Minibinder designs against a response regulator from Azospirillaceae

Target sequence: MGAPHILLVDDEVLAIMALEQLLIDEGFRVTTAFDGKEALDLWGQDRFDALVTDIRMPVMTGDELARRVRGEKPGLPVVIASGYATGDVTQRLRATIPEPLAVLAKPIRVEDVVGALKRMLPAGQ

Starting binder, 65 residues: MSKKERIKFLERRAKQLKVIVEKLRKIYPDKETIKENIPKVIGKIVDDPEDFEYLRKAMNAYIDQ

Folding the sequences together gives this model.
């Protein structure tokens, strides 16, 4: 079994680089995209075990991206990060995007992302 | 965290930051622009203000090489 392969999507270059490197150190294989269109192109070119995406992005929101990739892989683990993760936003996401789903408030901690991924992904044995 | 454990943590973070700096050199050819932006990266991977300043200074020196 290879390392779990994460599609990491965020339009903020420095945030994506930081999270990518820390996820790699935690044993994940990571492919990055800077918007939802790029993410969908990459999604079609490789196999992914989870999606980690920011919710607010210019071309396509993270929730729309999640719904599209879930159309092809319905059980795909999804982590959504939001800088405006108020109770209303979080509640709407959980009502409209099926499990497995984690919604994380910014500022994001890598430990929370890793914890969510390990919880949602099958044991890597 | 013991002093030995903190040193190991900082060494790991510095290694990660050096990888990131090398990627930033491909995006930002100007050293000063990299130095202006590297604190944003450090702030995402450390919480302790003393660790932040240590890594900021270490990365500025590394960027100048």
């Amino acid at each position: 079994m290879g390392a779990p392969h994460i599609l990491l999507v965020d339009d903020e270059v420095l945030a994506i680089m930081a999270l990518e490197q820390l996820l790699i150190d935690e044993g994940f294989r990571v492919t990055t995209a800077f918007d939802g269109k790029e993410a969908l192109d990459l999604w079609g070119q490789d196999r992914f075990d989870a999606l980690v995406t920011d919710i607010r992005m210019p071309v396509m929101t993270g929730d729309e991206l999640a719904r599209r990739v879930r159309g092809e892989k319905p059980g795909l683990p999804v982590v959504i990060a939001s800088g405006y993760a108020t109770g209303d936003v979080t509640q709407r996401l959980r009502a409209t995007i099926p499990e497995p789903l984690a919604v994380l408030a910014k500022p994001i901690r890598v430990e929370d992302v890793v914890g969510a991924l390990k919880r949602m992904l099958p044991a890597g044995q | 965290m013991s002093k030995k454990e903190r040193i190991k943590f900082l060494e790991r973070r510095a290694k990660q930051l050096k990888v990131i700096v090398e990627k930033l050199r491909k995006i930002y050819p100007d050293k000063e622009t990299i130095k202006e932006n590297i604190p944003k990266v450090i702030g995402k991977i450390v919480d302790d203000p003393e660790d932040f300043e240590y890594l900021r200074k270490a990365m500025n020196a590394y960027i100048d090489q």

The site was a helical stretch of the response regulator, where nonpolar L14, A15, M17, A18 and L22 lay beside polar E20, Q21 and D25. The starting binder met it with two helices: helix 1 ran along target M17 and Q21, and helix 2 covered target L14 and A15. All structures and binding outcomes here came from computation, not from measurement.

Each design was compared with the baseline, meaning the best binder up to that point. Swaps were always in the binder, and target residues are labelled as such.

1. R13M replaced a helix 1 arginine that only grazed target L22 and E111. The swap was predicted to be strongly deleterious. No reliable binding pose emerged, and the arginine's sparse contacts did not explain so large a loss.

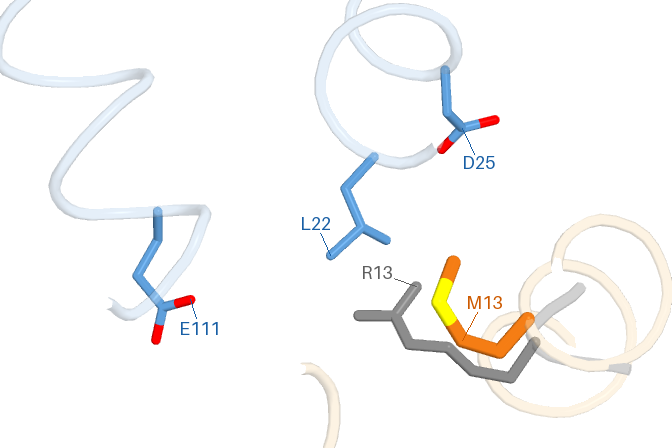
R13M near target L22, D25 and E111, with the old side chain in gray, the new one in orange and target residues in blue. Only one of the repeated predictions is pictured each time, with dashes for its possible hydrogen bonds; the discussion ignores those that don't recur across predictions.

2. L24V+N37S changed a helix 1 leucine lying against target L14 and M17, and a helix 2 asparagine also touching target L14. The pair underperformed badly in silico and could not be placed with confidence. Shortening both side chains may have uncovered target L14, but their effects could not be separated.

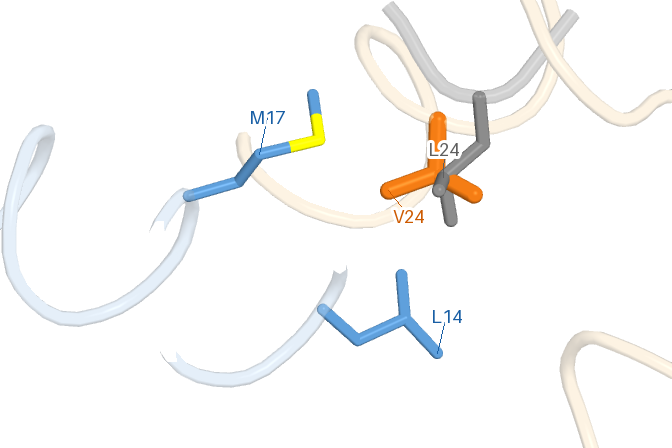
L24V with target L14 and M17.

3. K44G removed a helix 2 side chain that rested on target A15. This was predicted to be damaging, and the binding mode became uncertain. Glycine offers no side chain for packing and tends to loosen helices, either of which could have contributed.

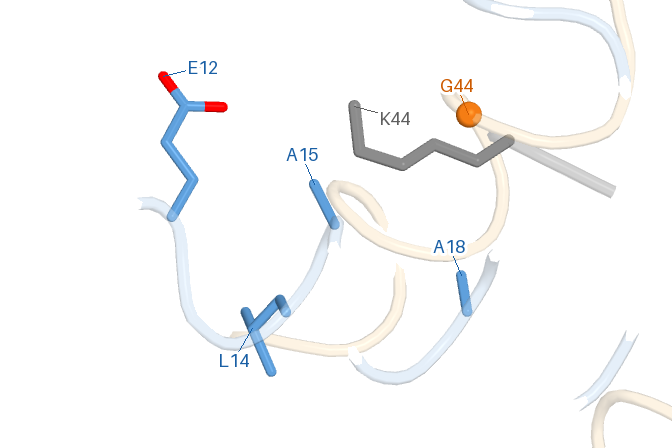
K44G with target E12, L14, A15 and A18.

4. N37H put an imidazole ring in place of the helix 2 amide beside target L14. The design underperformed in silico, with no dependable pose. The larger ring may have fitted poorly among the binder residues surrounding that leucine.

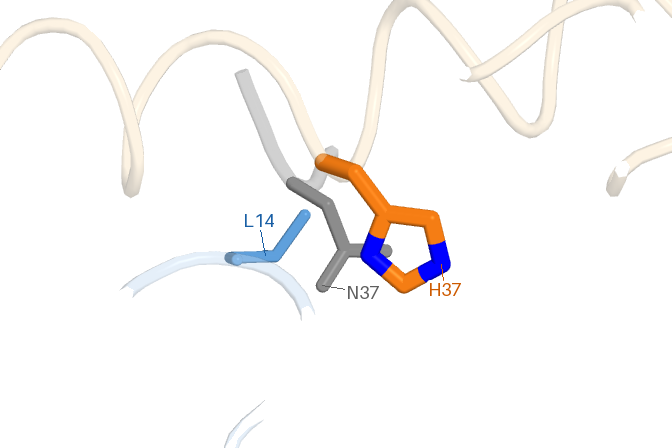
N37H beside target L14.

5. V19H+I27Y altered two helix 1 residues, the valine contacting target Q21 and the isoleucine contacting target M17. Together they were predicted to be deleterious. The complex was too uncertain to assign contacts. Either ring might have been too bulky or polar for a spot held by a branched aliphatic residue.

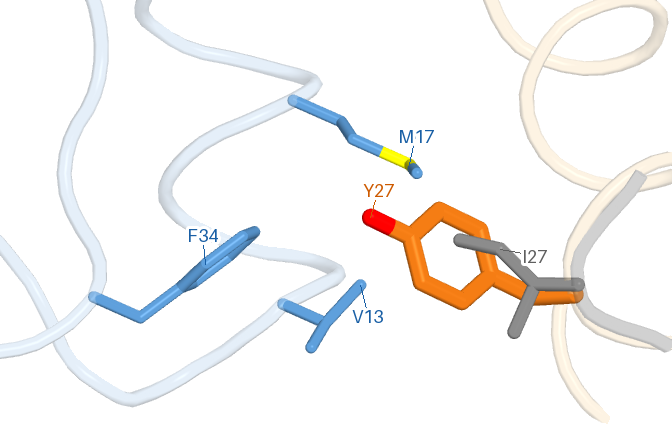
I27Y with target V13, M17 and F34.

6. L24K introduced a charge where the helix 1 leucine met target L14 and M17. It was predicted to be severely damaging, and no credible pose was found. The likely cost was pressing an amino group against two nonpolar side chains that could not offset its charge.

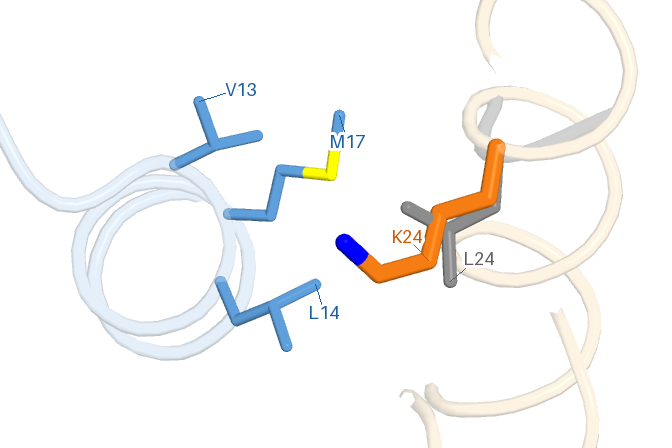
L24K laid onto the baseline pose, with target V13, L14 and M17.

7. I20L exchanged the helix 1 isoleucine against target M17 and Q21 for its isomer. In silico, it underperformed by a wide margin and lacked a well-defined pose. Since size and hydrophobicity hardly changed, the position of the side-chain branch probably mattered.

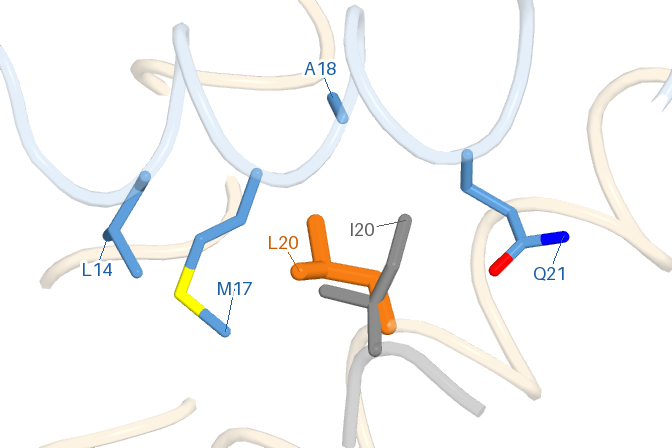
I20L with target L14, M17, A18 and Q21.

8. I20F placed an aromatic ring at the same contact with target M17 and Q21. The swap was predicted to be highly deleterious and left the docking unresolved. Taken with I20L, it suggested a space fitted to isoleucine, where being nonpolar was not enough.

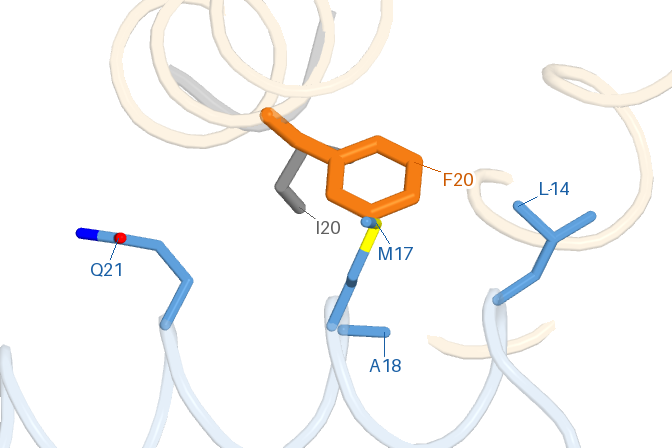
I20F superimposed on the baseline pose, with target L14, M17, A18 and Q21.

9. L24F enlarged the leucine that lay across target L14 and M17. This design underperformed heavily in silico, yielding no trustworthy contacts. Phenylalanine kept the position hydrophobic, so its bulk or flat shape was the more likely problem.

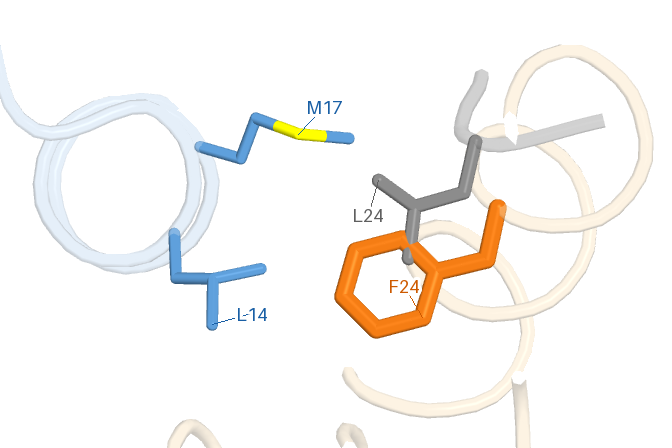
L24F with target L14 and M17.

10. I20M+K44N changed one residue on each helix, the isoleucine on target M17 and Q21 and the lysine on target A15. The combination was predicted to be damaging, and its pose was unreliable. Methionine lacks isoleucine's branch, while asparagine is short and a poor helix former, so either could have been responsible.

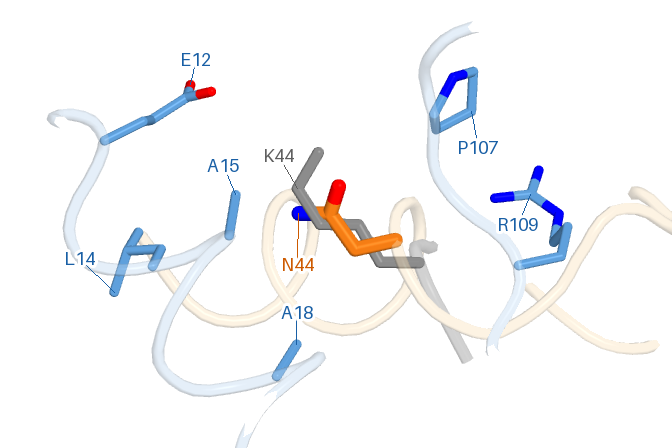
K44N with target E12, L14, A15, A18, P107 and R109.

11. V41F replaced a compact helix 2 residue sitting against target L14. It was predicted to be very damaging. No convincing complex formed, perhaps because the ring needed more room than valine and held the helix away from the target.

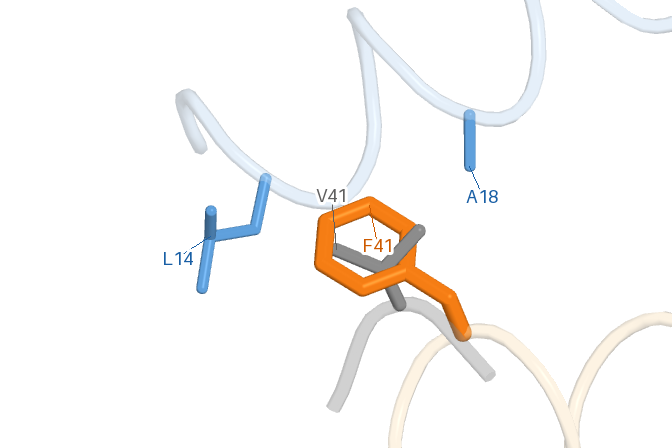
V41F with target L14 and A18.

12. K44E reversed the charge of the helix 2 residue over target A15. The swap was predicted to be neutral and was not carried forward. Glutamate lay against target A15 and A18. Similar results with opposite charges suggested that the carbon portion of the side chain mattered more here than the sign at its tip.

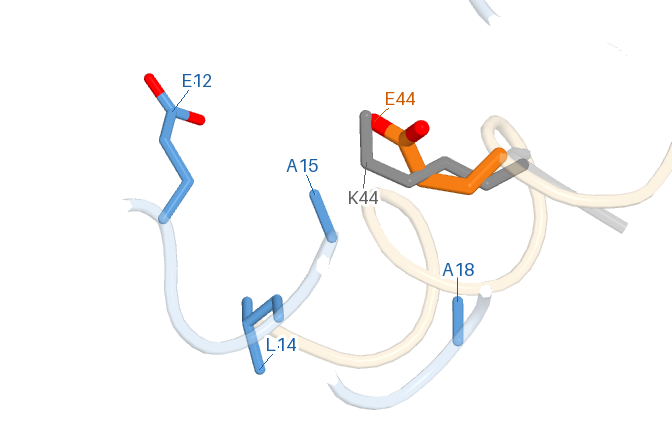
K44E with target E12, L14, A15 and A18.

13. I45W put tryptophan in place of the helix 2 isoleucine touching target L22. The design underperformed in silico and had no settled placement. A broad, rigid indole may have been hard to accommodate next to that leucine.

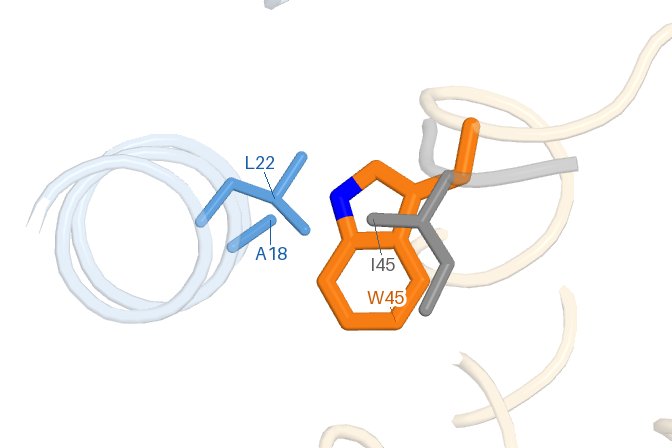
I45W with target A18 and L22.

14. V41K gave a long, charged side chain to the valine position facing target L14. This was predicted to be strongly deleterious, with the bound arrangement left in doubt. Both replacements for V41 were larger than valine, which pointed to limited room, and lysine probably added the cost of burying a charge.

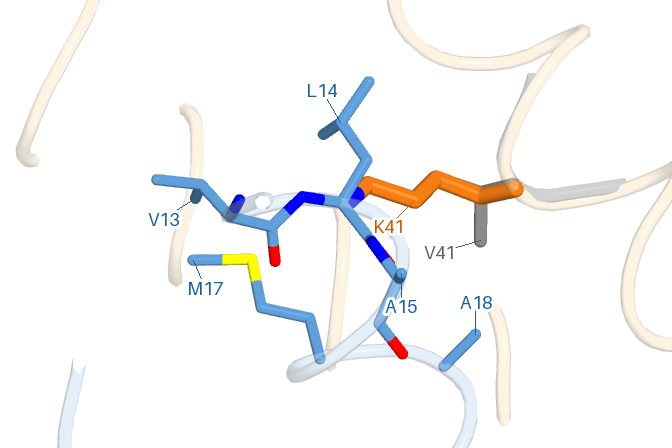
V41K laid onto the baseline pose, with target V13, L14, A15, M17 and A18.

15. K44L exchanged the lysine on target A15 for leucine. The swap was predicted to be beneficial, and this design replaced the starting binder as the baseline. Leucine kept the contact with target A15 without adding a partner. A nonpolar side chain that favors helices probably suited the alanine's methyl group better than either charged residue had.

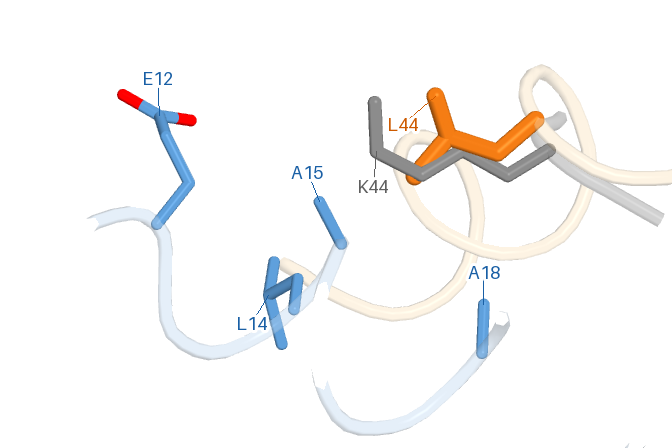
K44L with target E12, L14, A15 and A18.

16. F9M, made on the K44L baseline, replaced a helix 1 ring in marginal contact with target E111. It underperformed in silico and was dropped. Methionine made no consistent target contact, and the salt bridge from binder K23 to target E20 disappeared. A loss so far along the helix hinted that phenylalanine had helped position the binder indirectly.

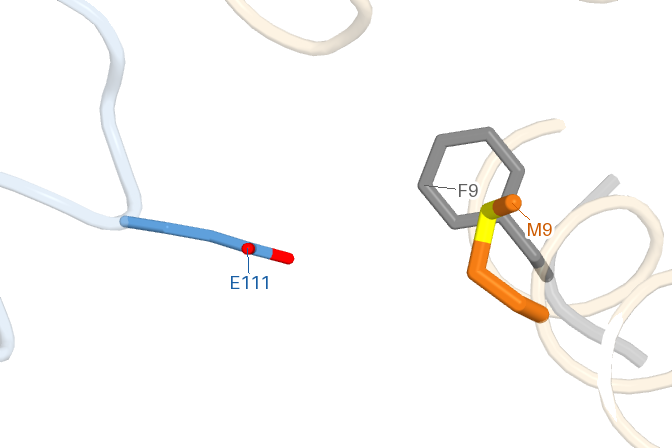
F9M with target E111.

17. I45M substituted an unbranched side chain for the helix 2 isoleucine on target L22. It was predicted to be advantageous and joined K44L in the baseline. Methionine reached target A18 as well as L22, plausibly by bending into a space that tryptophan could not use. Elsewhere, binder R12 gained a salt bridge to target D25, while binder R13 lost one to target E111. Binder Q16 also lost contact with target L22, as did binder I27 with target M17, so the gain may have involved a wider adjustment of the interface.

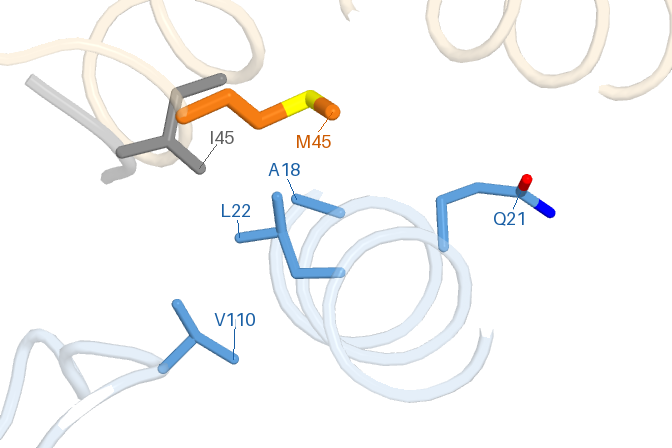
I45M with target A18, Q21, L22 and V110.

18. I20M, on the K44L+I45M baseline, changed only the isoleucine against target M17 and Q21. The design underperformed sharply in silico, gave no reliable pose and was not kept. Leucine, phenylalanine and methionine had each fallen far short here, supporting the inference that this contact depended on isoleucine's branching close to the backbone.

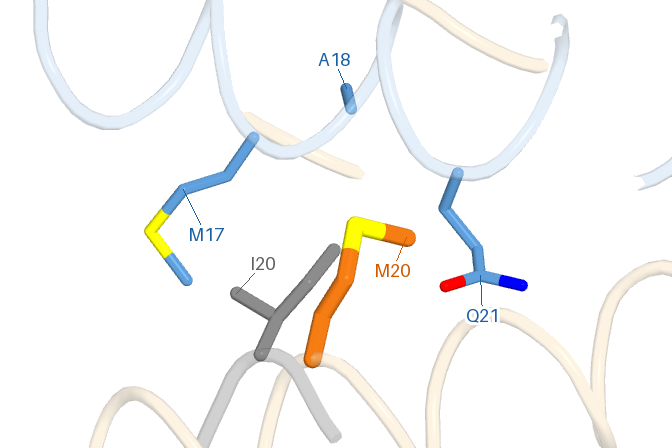
I20M with target M17, A18 and Q21.

19. Q16R+L44Y changed the helix 1 glutamine on target Q21 and the helix 2 leucine, which by then touched target A15 and A18. The pair outperformed the baseline in silico, and both swaps were kept. Arginine lay along target Q21 and D25, forming a hydrogen bond with the first and a salt bridge with the second. Tyrosine covered target L14 as well as both alanines, while binder K23 lost contact with target M17. Charge pairing and broader nonpolar coverage were both plausible gains, but neither swap was tested alone.

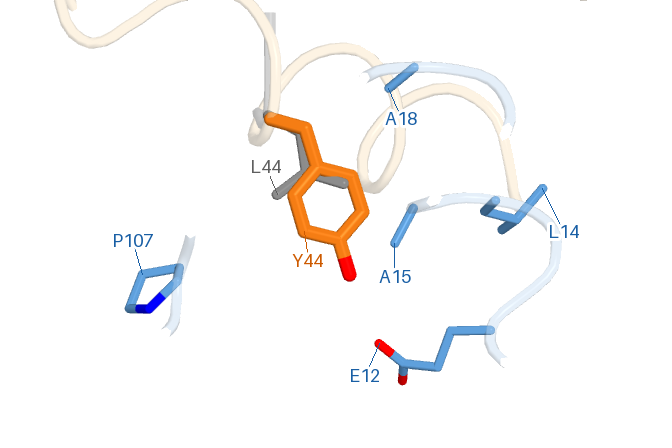
L44Y with target E12, L14, A15, A18 and P107.

The best design overall carried Q16R+K44Y+I45M relative to the starting binder. It far outperformed that binder in silico, and its interface was predicted with confidence.

Final sequence: MSKKERIKFLERRAKRLKVIVEKLRKIYPDKETIKENIPKVIGYMVDDPEDFEYLRKAMNAYIDQ

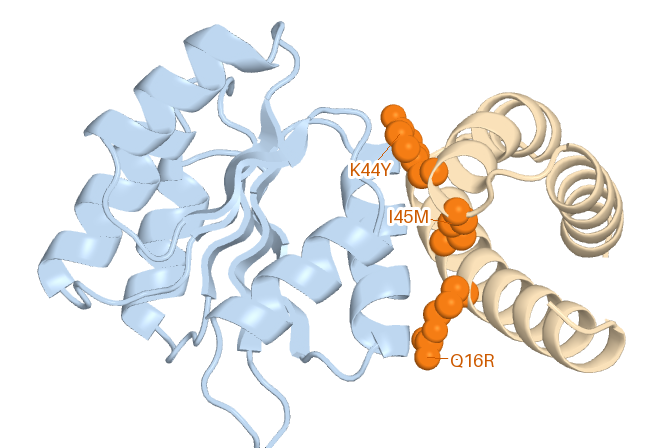
The whole final complex, with the target in pale blue, the binder in pale orange and side chains that differ from the start as orange spheres.

Against this target, the predictions favored a closely fitted aliphatic core around target L14 and M17, supplied by binder I20, L24 and V41. Binder N37 and K40 completed the cover over target L14, and binder V19 lay against target Q21.

The room for improvement on helix 2 lay over target A15, A18 and L22. Binder position 44 favored a substantial uncharged side chain, either leucine or, in combination with R16, tyrosine. Position 45 favored flexible methionine over isoleucine or tryptophan. Along the polar side of the site, the best model paired basic residues with acids: binder R12 and R16 with target D25, and binder K23 with target E20.

The predictions argued against aromatic rings at binder positions 20, 24 and 41, lysine at 24 or 41, histidine at 37, glycine at 44, and even conservative replacements for I20. They also favored keeping binder F9 and R13 over methionine, despite how little those residues had appeared to touch the target.